# Reading an antibody interface on a bacterial TRCF domain, one mutant at a time

The target is a TRCF domain-containing protein from bacteria, and the sequence here may be just one domain of it. The binder is an antibody Fv: a heavy-chain and a light-chain variable domain. Everything below, structures and binding effects alike, is computed rather than measured in a laboratory.

Target sequence: VQRDKSECLINLRVDAYIPETYIADGPGRIEAYKRIAAIQTPEDAADVLDELIDRYGDPPPSVSDLVNVSLARVQA

Starting binder, heavy chain then light chain: VH: EVQLVESGGGLVQPDGSLRLSCAVSGYSINSVNLFNWIRQTPGKGLEWVASVFLRNYPHYNPSVKGRITISRDGSKNTFYLQMNSLRAEDTAVYYCAKGGGPYVRDRLGVWGQGTLVTVSS VL: DIQLTQSPSSLSASVGDRVTITCRASKSLYHRNRNYLNWYQQKPGRAPKLLIYAASNLQSGVPSRFSGSGSGTDFTLTISSLQPEDFATYYCQQDVDFPLTFGQGTKVEIK

Modelled complex:
């Protein structure tokens, strides 16, 4: 599937975020955003998600979508 | 009890197309668990083909990239393997398999029965 | 890609024997304080069945005669007292890196 870079960003922007209901701690949310932004490989994404699962439980769709946006940017 | 049931295998001509299904019961496919397609050729070992994790992020073996698409339908609790431009080396038993724990990286704890795909030349 | 090499490719053993199968990885499978190596049993005409995960953890419902050991690049599956139902092919598999890869298999025949 070919993705247009601009279309991909538009489609994911609204739904890709870390809600306070998942990570209530502001500094914790900031750290999670930084780690997601640093993803370079699918292995990195698995590490970040498995650490989040350990700490906060199963992530909501908006967090999974944020990870997908990060991977799409690196792999586009 | 989680169960996976493959279907859609059969005989197909080279350069043809085929869609395999993996029907899942006892577990929602909307989870973050890794759902996998693994294939096995007669007399050869097991080869990972593709995964879906993060609900919608597909990842493919380089050997099949560009010819194979994994997808899912949450309303039917089913995921799919669309295979195009089929070649003789794609002849195999195709299994679907699911991670056995809560993580993205996980052992393959649940397997379907397999469905045979034969690409005749 | 991480290559997994099993040894031996096949073996024959008697009921009651101790059987050892090795799996060698082309790079370390140790990551985040865990060895990402799993073992499966496959009988003819059936799907693989998980035996051991994370190198040494026995899957629920698997007999205690099965055990796994090793770390890094060298791993072992042991059957302490071979039973007739253990006639099968055994595979190691790594889930530390994509692509996921399997060993070539070890066929265990009971004679």
């Amino acid at each position: 599937v070919q993705r247009d870079k601009s279309e991909c960003l538009i489609n994911l922007r609204v739904d890709a975020y870390i809600p306070e209901t998942y990570i209530a701690d502001g500094p914790g949310r900031i750290e999670a955003y930084k780690r997601i932004a640093a993803i370079q490989t699918p292995e990195d994404a698995a590490d970040v998600l498995d650490e989040l699962i350990d700490r906060y439980g199963d992530p909501p769709p908006s967090v999974s979508d944020l990870v997908n946006v990060s991977l799409a940017r690196v792999q586009a | 009890e989680v169960q996976l049931v493959e279907s859609g295998g059969g005989l197909v001509q080279p350069d043809g197309s085929l869609r395999l299904s993996c029907a899942v019961s006892g577990y929602s496919i909307n989870s973050v668990n890794l759902f996998n397609w693994i294939r096995q050729t007669p007399g050869k070992g097991l080869e990972w083909v593709a995964s879906v994790f993060l609900r919608n992020y597909p990842h493919y073996n380089p050997s099949v990239k560009g010819r194979i698409t994994i997808s899912r339908d949450g309303s039917k609790n089913t995921f799919y393997l669309q295979m195009n431009s089929l070649r003789a080396e794609d002849t195999a038993v195709y299994y679907c398999a699911k991670g056995g724990g809560p993580y993205v990286r996980d052992r393959l704890g649940v397997w379907g029965q397999g469905t045979l795909v034969t690409v005749s030349s | 890609d991480i290559q997994l090499t099993q040894s031996p490719s096949s073996l024959s053993a008697s009921v009651g024997d101790r059987v050892t199968i090795t799996c060698r990885a082309s790079k370390s499978l140790y990551h985040r304080n865990r060895n990402y190596l799993n073992w499966y049993q496959q009988k003819p005409g059936r799907a693989p069945k998980l035996l051991i995960y994370a190198a040494s953890n026995l899957q629920s419902g698997v007999p205690s005669r099965f055990s796994g050991s090793g770390s890094g690049t060298d791993f072992t599956l042991t059957i302490s007292s071979l039973q007739p139902e253990d006639f099968a092919t055994y595979y190691c598999q790594q889930d530390v890196d994509f692509p996921l890869t399997f060993g070539q298999g070890t066929k265990v025949e009971i004679k």

Residues are numbered sequentially along each chain as shown, not by an antibody scheme.

## The site

The binder sits mostly on helices of the target. The surface mixes greasy patches (P42, A46, L49, I53, V67, L71) with many acidic residues (E43, D47, D50, E51, D54, D65), and a loop adds D58 and P59.

In the starting model, heavy-chain CDR-H3 covers the middle: Y103 lies against the target's D50, I53 and D54, V104 against A46 and L49, and R105 pairs with D47. CDR-H2 reaches toward V67, N68 and L71. On the light chain, R32 pairs with E51 and D54, while F98 rests on P42 and E43.

Each mutant below is built on the running best, and its mutations are kept only if it becomes the new one.

## Heavy-chain F53→W/Y103→I

F53, in CDR-H2, has no steady contact with the target at this stage. Y103, in CDR-H3, nestles against the target's D50, I53 and D54 and hydrogen-bonds to D54.

The call on F53→W/Y103→I is strongly unfavorable for predicted binding, so the starting design remains the running best. The model finds no binding arrangement it can trust, so there are no new contacts to read. Isoleucine has neither the ring nor the polar group of tyrosine, which may be part of the problem, but the pair can't be separated here.

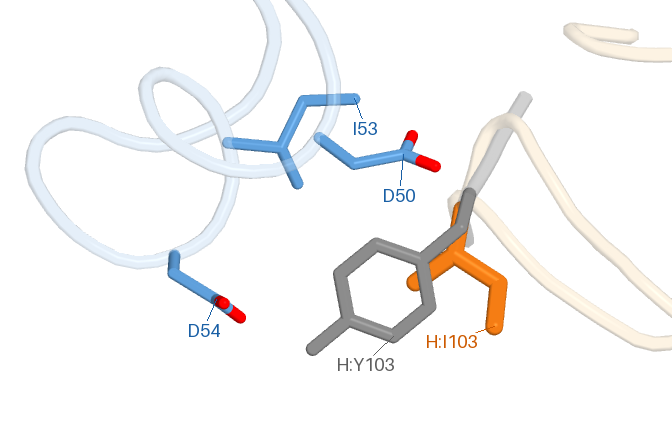
Heavy-chain Y103→I laid onto the earlier design's pose, with the target's D50, I53 and D54. Throughout, dashed lines are the polar contacts of just the one model drawn; some don't hold up in repeat predictions, and the text doesn't count them.

## Heavy-chain R107→Y

R107 is also in CDR-H3, but it has no steady contact with the target.

The binder bearing R107→Y is predicted to engage the target more tightly than the running best does, and it becomes the new running best. Y107 doesn't touch the target either. Elsewhere, heavy-chain Y57 picks up the target's N68 while V32 lets go of P59. These small shifts don't explain the gain.

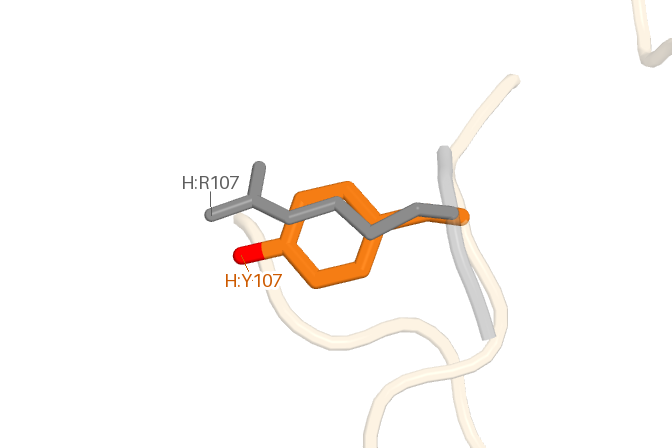
Heavy-chain R107→Y, with no target residue close enough to be drawn.

## Heavy-chain R105→P with light-chain D97→I

Heavy-chain R105 is one of the busiest residues in CDR-H3. Its side chain forms a salt bridge with the target's D47, hydrogen-bonds to the backbone of E43 and lies against A46, while its own backbone hydrogen-bonds to D50. Light-chain D97, in CDR-L3, sits near the target's E43, negative facing negative.

Benchmarked against the running best, this double mutant is predicted to rank far lower for binding, and neither mutation is kept. The binder settles into a different pose, in which neither P105 nor I97 has a steady target contact. Proline has no charge to offer D47, a likely contributor, though the two mutations came together.

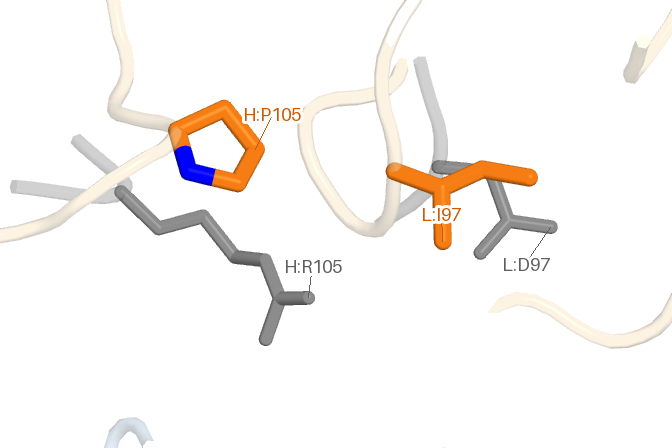
Heavy-chain R105→P and light-chain D97→I, with the old binder laid onto the new pose and no target residue close enough to be drawn.

## Heavy-chain H59→L with light-chain D97→S

H59, in CDR-H2, rests on the target's P42. Light-chain D97 is still the aspartate facing E43.

If I had to sum up H59→L/D97→S in a word, it'd be better, as far as the prediction goes. Both mutations carry forward. L59 keeps the contact with P42, and S97 now sits against E43. A greasy side chain suits a proline, and serine removes a like-charge clash, so either change could plausibly help; nothing here says which one does.

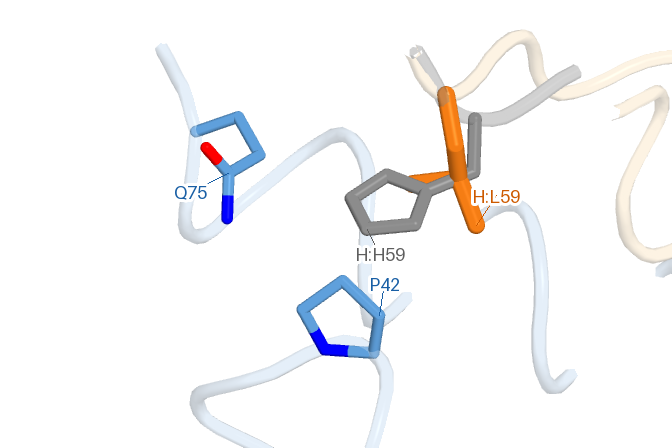
Heavy-chain H59→L, with the target's P42 and Q75.

## Heavy-chain V32→Y/P58→E

V32, in CDR-H1, makes a small greasy contact with the target's P59. P58, in CDR-H2, has no steady contact.

V32→Y/P58→E is predicted to enhance affinity for the target, and both mutations join the running best. Y32 now covers I53, D58 and P59 and hydrogen-bonds to D58. E58 still touches nothing on the target, while nearby heavy-chain N56 gains a hydrogen bond to N68. The larger, partly polar tyrosine is the likelier source of the gain, but P58→E was never tried alone.

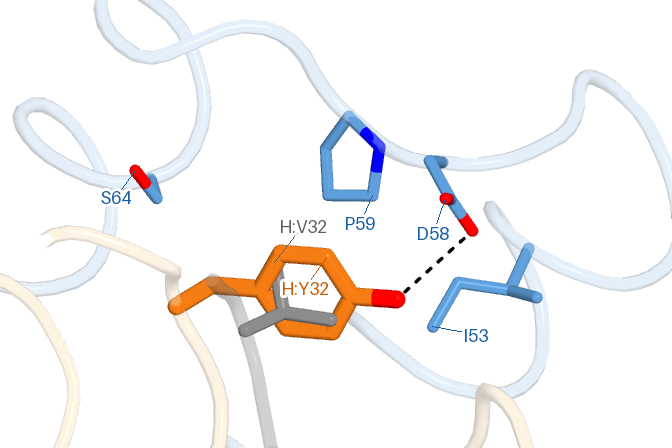
Heavy-chain V32→Y, with the target's I53, D58, P59 and S64.

## Heavy-chain L34→F

L34 is in CDR-H1, close in sequence to Y32, and doesn't steadily touch the target.

Grafting L34→F onto the running best is predicted to loosen its grip on the target, so L34 stays. F34 makes no target contact of its own, but heavy-chain Y32 loses its contact with D58, and P102 loses I53. The bulkier ring may be disturbing its neighbors.

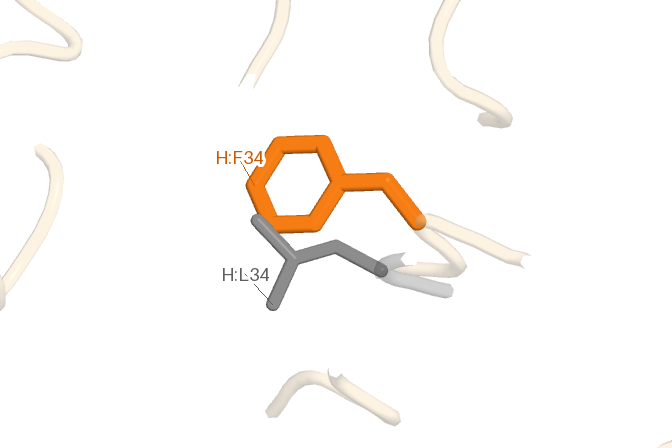
Heavy-chain L34→F, with no target residue close enough to be drawn.

## Heavy-chain L34→F/V104→I

The same phenylalanine returns, now with a change at V104. This CDR-H3 valine fits against the target's A46 and L49, and its backbone hydrogen-bonds to D50.

The mutant was evaluated for its effect on binding, and the predicted call is unfavorable; the running best is unchanged. I104 keeps all of V104's contacts and adds I53. Heavy-chain F53 and L54 also gain contacts, with P42 and L49, but Y32 loses I53 and D58, including its hydrogen bond. Since L34→F also scored worse alone, it probably contributes here.

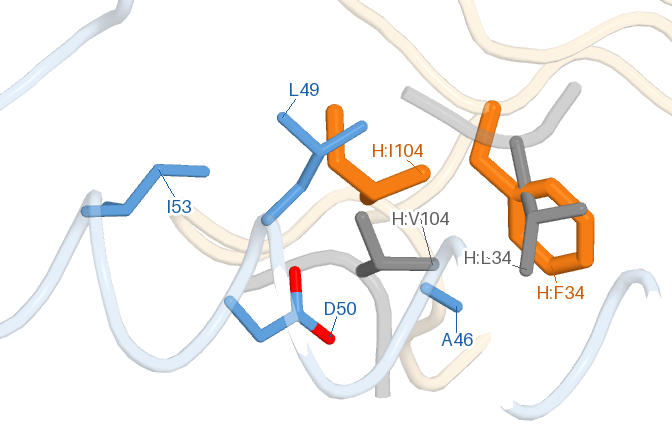
Heavy-chain L34→F and V104→I, with the target's A46, L49, D50 and I53.

## Heavy-chain Y32→R

Y32 covers the target's I53, D58 and P59 and hydrogen-bonds to D58.

The binder bearing Y32→R is predicted to engage the target less tightly than the running best does, so tyrosine stays. On paper the swap looks sensible: R32 touches the same three residues and forms a salt bridge with D58. Yet heavy-chain F53 loses L49, N56 loses its hydrogen bond to N68, and P102 loses I53. The new charge pair apparently doesn't make up for losing the aromatic ring and those neighboring contacts.

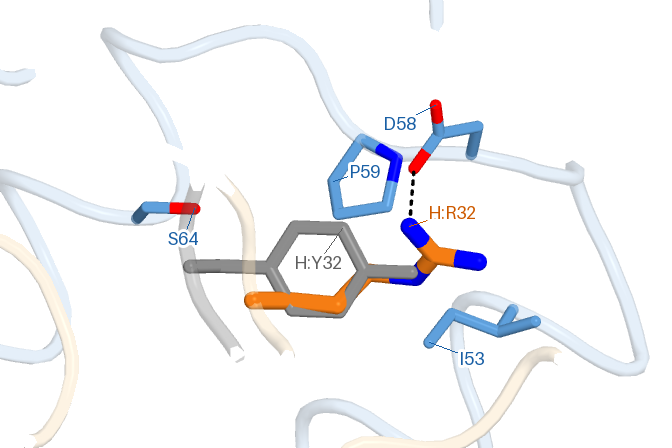
Heavy-chain Y32→R, with the target's I53, D58, P59 and S64.

## Heavy-chain Y57→S

Y57, in CDR-H2, spreads over the target's P42, L71 and Q75 and hydrogen-bonds to Q75.

Benchmarked against the running best, the Y57→S variant is predicted to rank about equally for binding, and it isn't adopted. S57 only grazes N68 and L71, and heavy-chain Y32 loses D58. So much lost contact at so little cost is something the contacts don't explain; at most, Y57 seems to matter less than its footprint suggests.

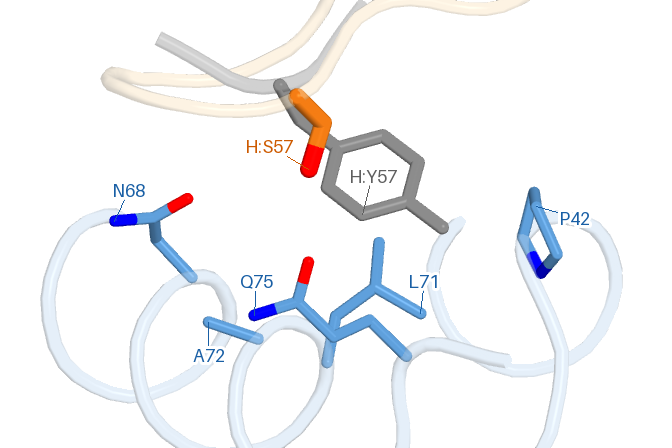
Heavy-chain Y57→S, with the target's P42, N68, L71, A72 and Q75.

## Heavy-chain Y32→H/Y103→K

Both tyrosines touch the target's I53, and each hydrogen-bonds to an aspartate: Y32 to D58, Y103 to D54. Y103 also lies against D50 and D54.

In a word, this one is predicted to be worse, and both tyrosines stay. H32 keeps its neighbors but loses the hydrogen bond. K103 gains a salt bridge with D54 and keeps D50, but lets go of I53. Heavy-chain N56, P102 and R105 each lose a contact too. Lysine's charge suits D54, but it lacks the aromatic face that tyrosine offers I53.

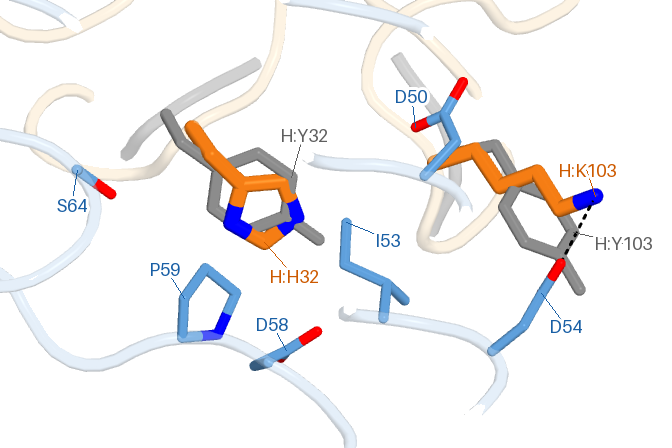
Heavy-chain Y32→H and Y103→K, with the target's D50, I53, D54, D58, P59 and S64.

## Heavy-chain N30→D/V104→I

N30, in CDR-H1, has no steady target contact. V104 holds its usual place against A46 and L49.

N30→D/V104→I is predicted to be about neutral with respect to affinity for the target, and the running best carries on without it. D30 touches nothing, and I104 reproduces V104's contacts. Heavy-chain F53 loses A45 and L49, while Y57 trades P42 for N68. Valine and isoleucine are both greasy and similar in shape, which fits the small effect.

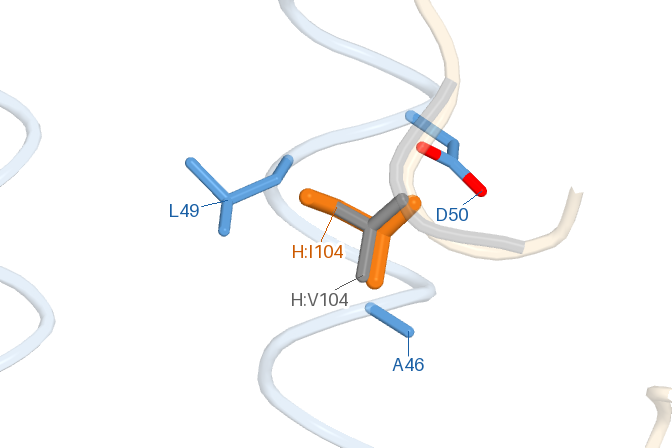
Heavy-chain V104→I, with the target's A46, L49 and D50.

## Heavy-chain Y32→T/R105→I

This mutant alters Y32, with its contacts to I53, D58 and P59, and R105, with its salt bridge to D47 and its hydrogen bonds to E43 and D50.

Grafting Y32→T/R105→I onto the running best is predicted to loosen its grip on the target severely, and neither mutation is kept. No trustworthy binding arrangement emerges. Isoleucine can't replace arginine's charge beside D47, though the loss of Y32 may contribute as well.

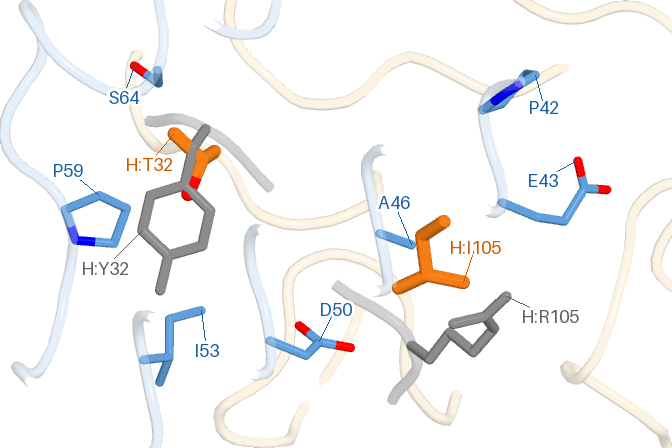
Heavy-chain Y32→T and R105→I laid onto the earlier design's pose, with the target's P42, E43, A46, D50, I53, P59 and S64.

## Heavy-chain R105→G

Here R105 changes alone, putting its contacts with E43, A46, D47 and D50 at stake.

The predicted call is strongly unfavorable, and arginine stays. Again the model offers no dependable pose. Glycine removes the charged side chain altogether, and this time no second mutation shares the blame.

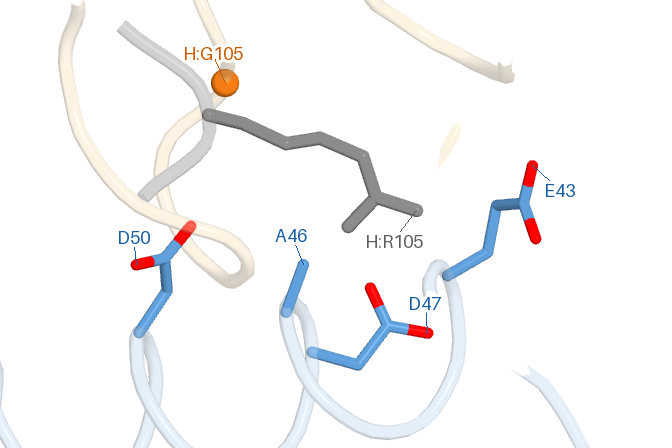
Heavy-chain R105→G laid onto the earlier design's pose, with the target's E43, A46, D47 and D50.

## Heavy-chain F53→I

In the running best, F53 does reach the target, lying against A45, L49 and L71.

The binder bearing F53→I is predicted to engage the target about as tightly as the running best does, and F53 is retained. I53 merely brushes the target's P42 and N68, and heavy-chain Y32 loses I53 and D58. In return, heavy-chain R55 gains P61 and S64, and Y57 gains N68. These gains may offset the losses.

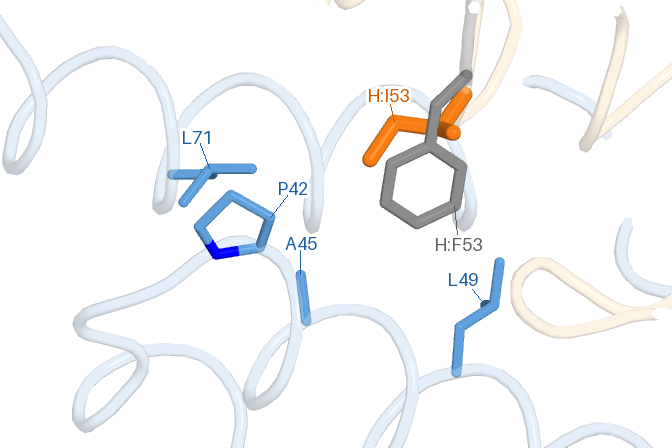
Heavy-chain F53→I, with the target's P42, A45, L49 and L71.

## Heavy-chain Y103→K with light-chain F98→P

Y103 has its contacts with D50, I53 and D54. Light-chain F98, in CDR-L3, lies against the target's P42 and E43, and its backbone hydrogen-bonds to E43.

Benchmarked against the running best, this pair is predicted to rank far lower for binding, and neither mutation is kept. K103 again swaps I53 for a salt bridge with D54, while P98 has no steady target contact. Losing the aromatic ring at position 98 probably hurts, but the two effects can't be separated.

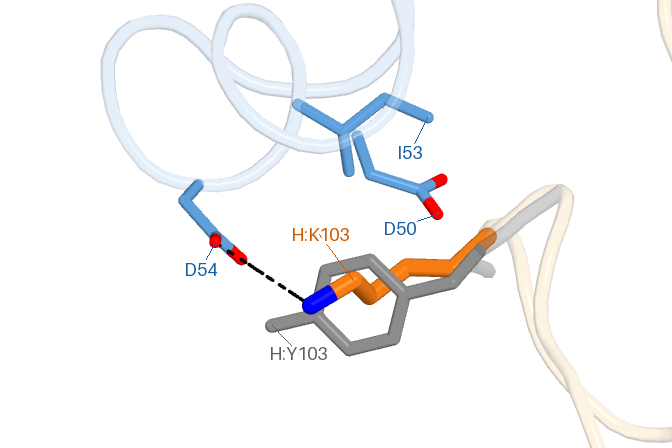
Heavy-chain Y103→K, with the target's D50, I53 and D54.

## The overall best

The overall best is the mutant that introduced V32→Y/P58→E. It carries heavy-chain V32→Y, P58→E, H59→L and R107→Y plus light-chain D97→S, and is predicted to bind far better than the starting design.

Final binder, heavy chain then light chain: VH: EVQLVESGGGLVQPDGSLRLSCAVSGYSINSYNLFNWIRQTPGKGLEWVASVFLRNYELYNPSVKGRITISRDGSKNTFYLQMNSLRAEDTAVYYCAKGGGPYVRDYLGVWGQGTLVTVSS VL: DIQLTQSPSSLSASVGDRVTITCRASKSLYHRNRNYLNWYQQKPGRAPKLLIYAASNLQSGVPSRFSGSGSGTDFTLTISSLQPEDFATYYCQQDVSFPLTFGQGTKVEIK

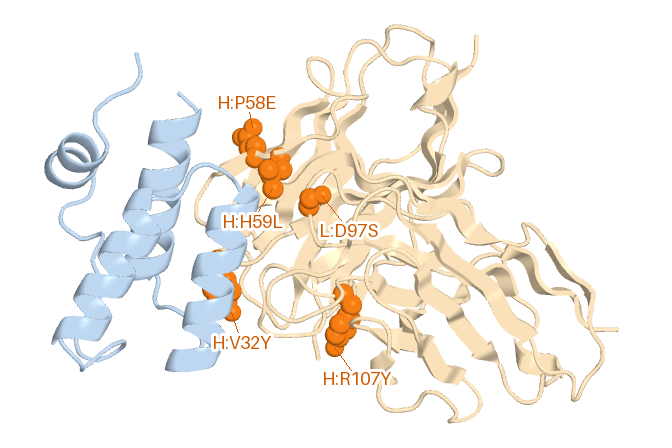
The whole final complex, with the target in pale blue, the binder in pale orange and the side chains changed from the start as orange spheres.

## What this target wants from a binder

The predictions favor a positive charge in the middle of CDR-H3. Heavy-chain R105 meets D47 there, and every replacement tried was far worse, including glycine on its own. Beside it, position 104 wants a compact greasy residue for A46 and L49; valine serves, and isoleucine seems tolerable.

Aromatic residues that also have a polar group look best at heavy-chain 32 and 103, where greasy and acidic target residues sit side by side. At 32, arginine alone was worse despite its salt bridge. At 103, the evidence comes only from double mutants, so it is weaker. Light-chain F98 likewise looks valuable, with the same caution.

Opposite P42, leucine at heavy-chain 59 is a reasonable choice, and next to E43 an uncharged serine at light-chain 97 looks safer than an aspartate, though those two changes were only tested together. Heavy-chain 53 and 57 appear more forgiving.

What to avoid is uncharged residues at heavy-chain 105, extra bulk at heavy-chain 34, and the assumption that a new salt bridge pays for lost aromatic contact. Light-chain H31 and R32 and heavy-chain R55 also meet acidic residues in the model, but they were never varied, so their importance remains open.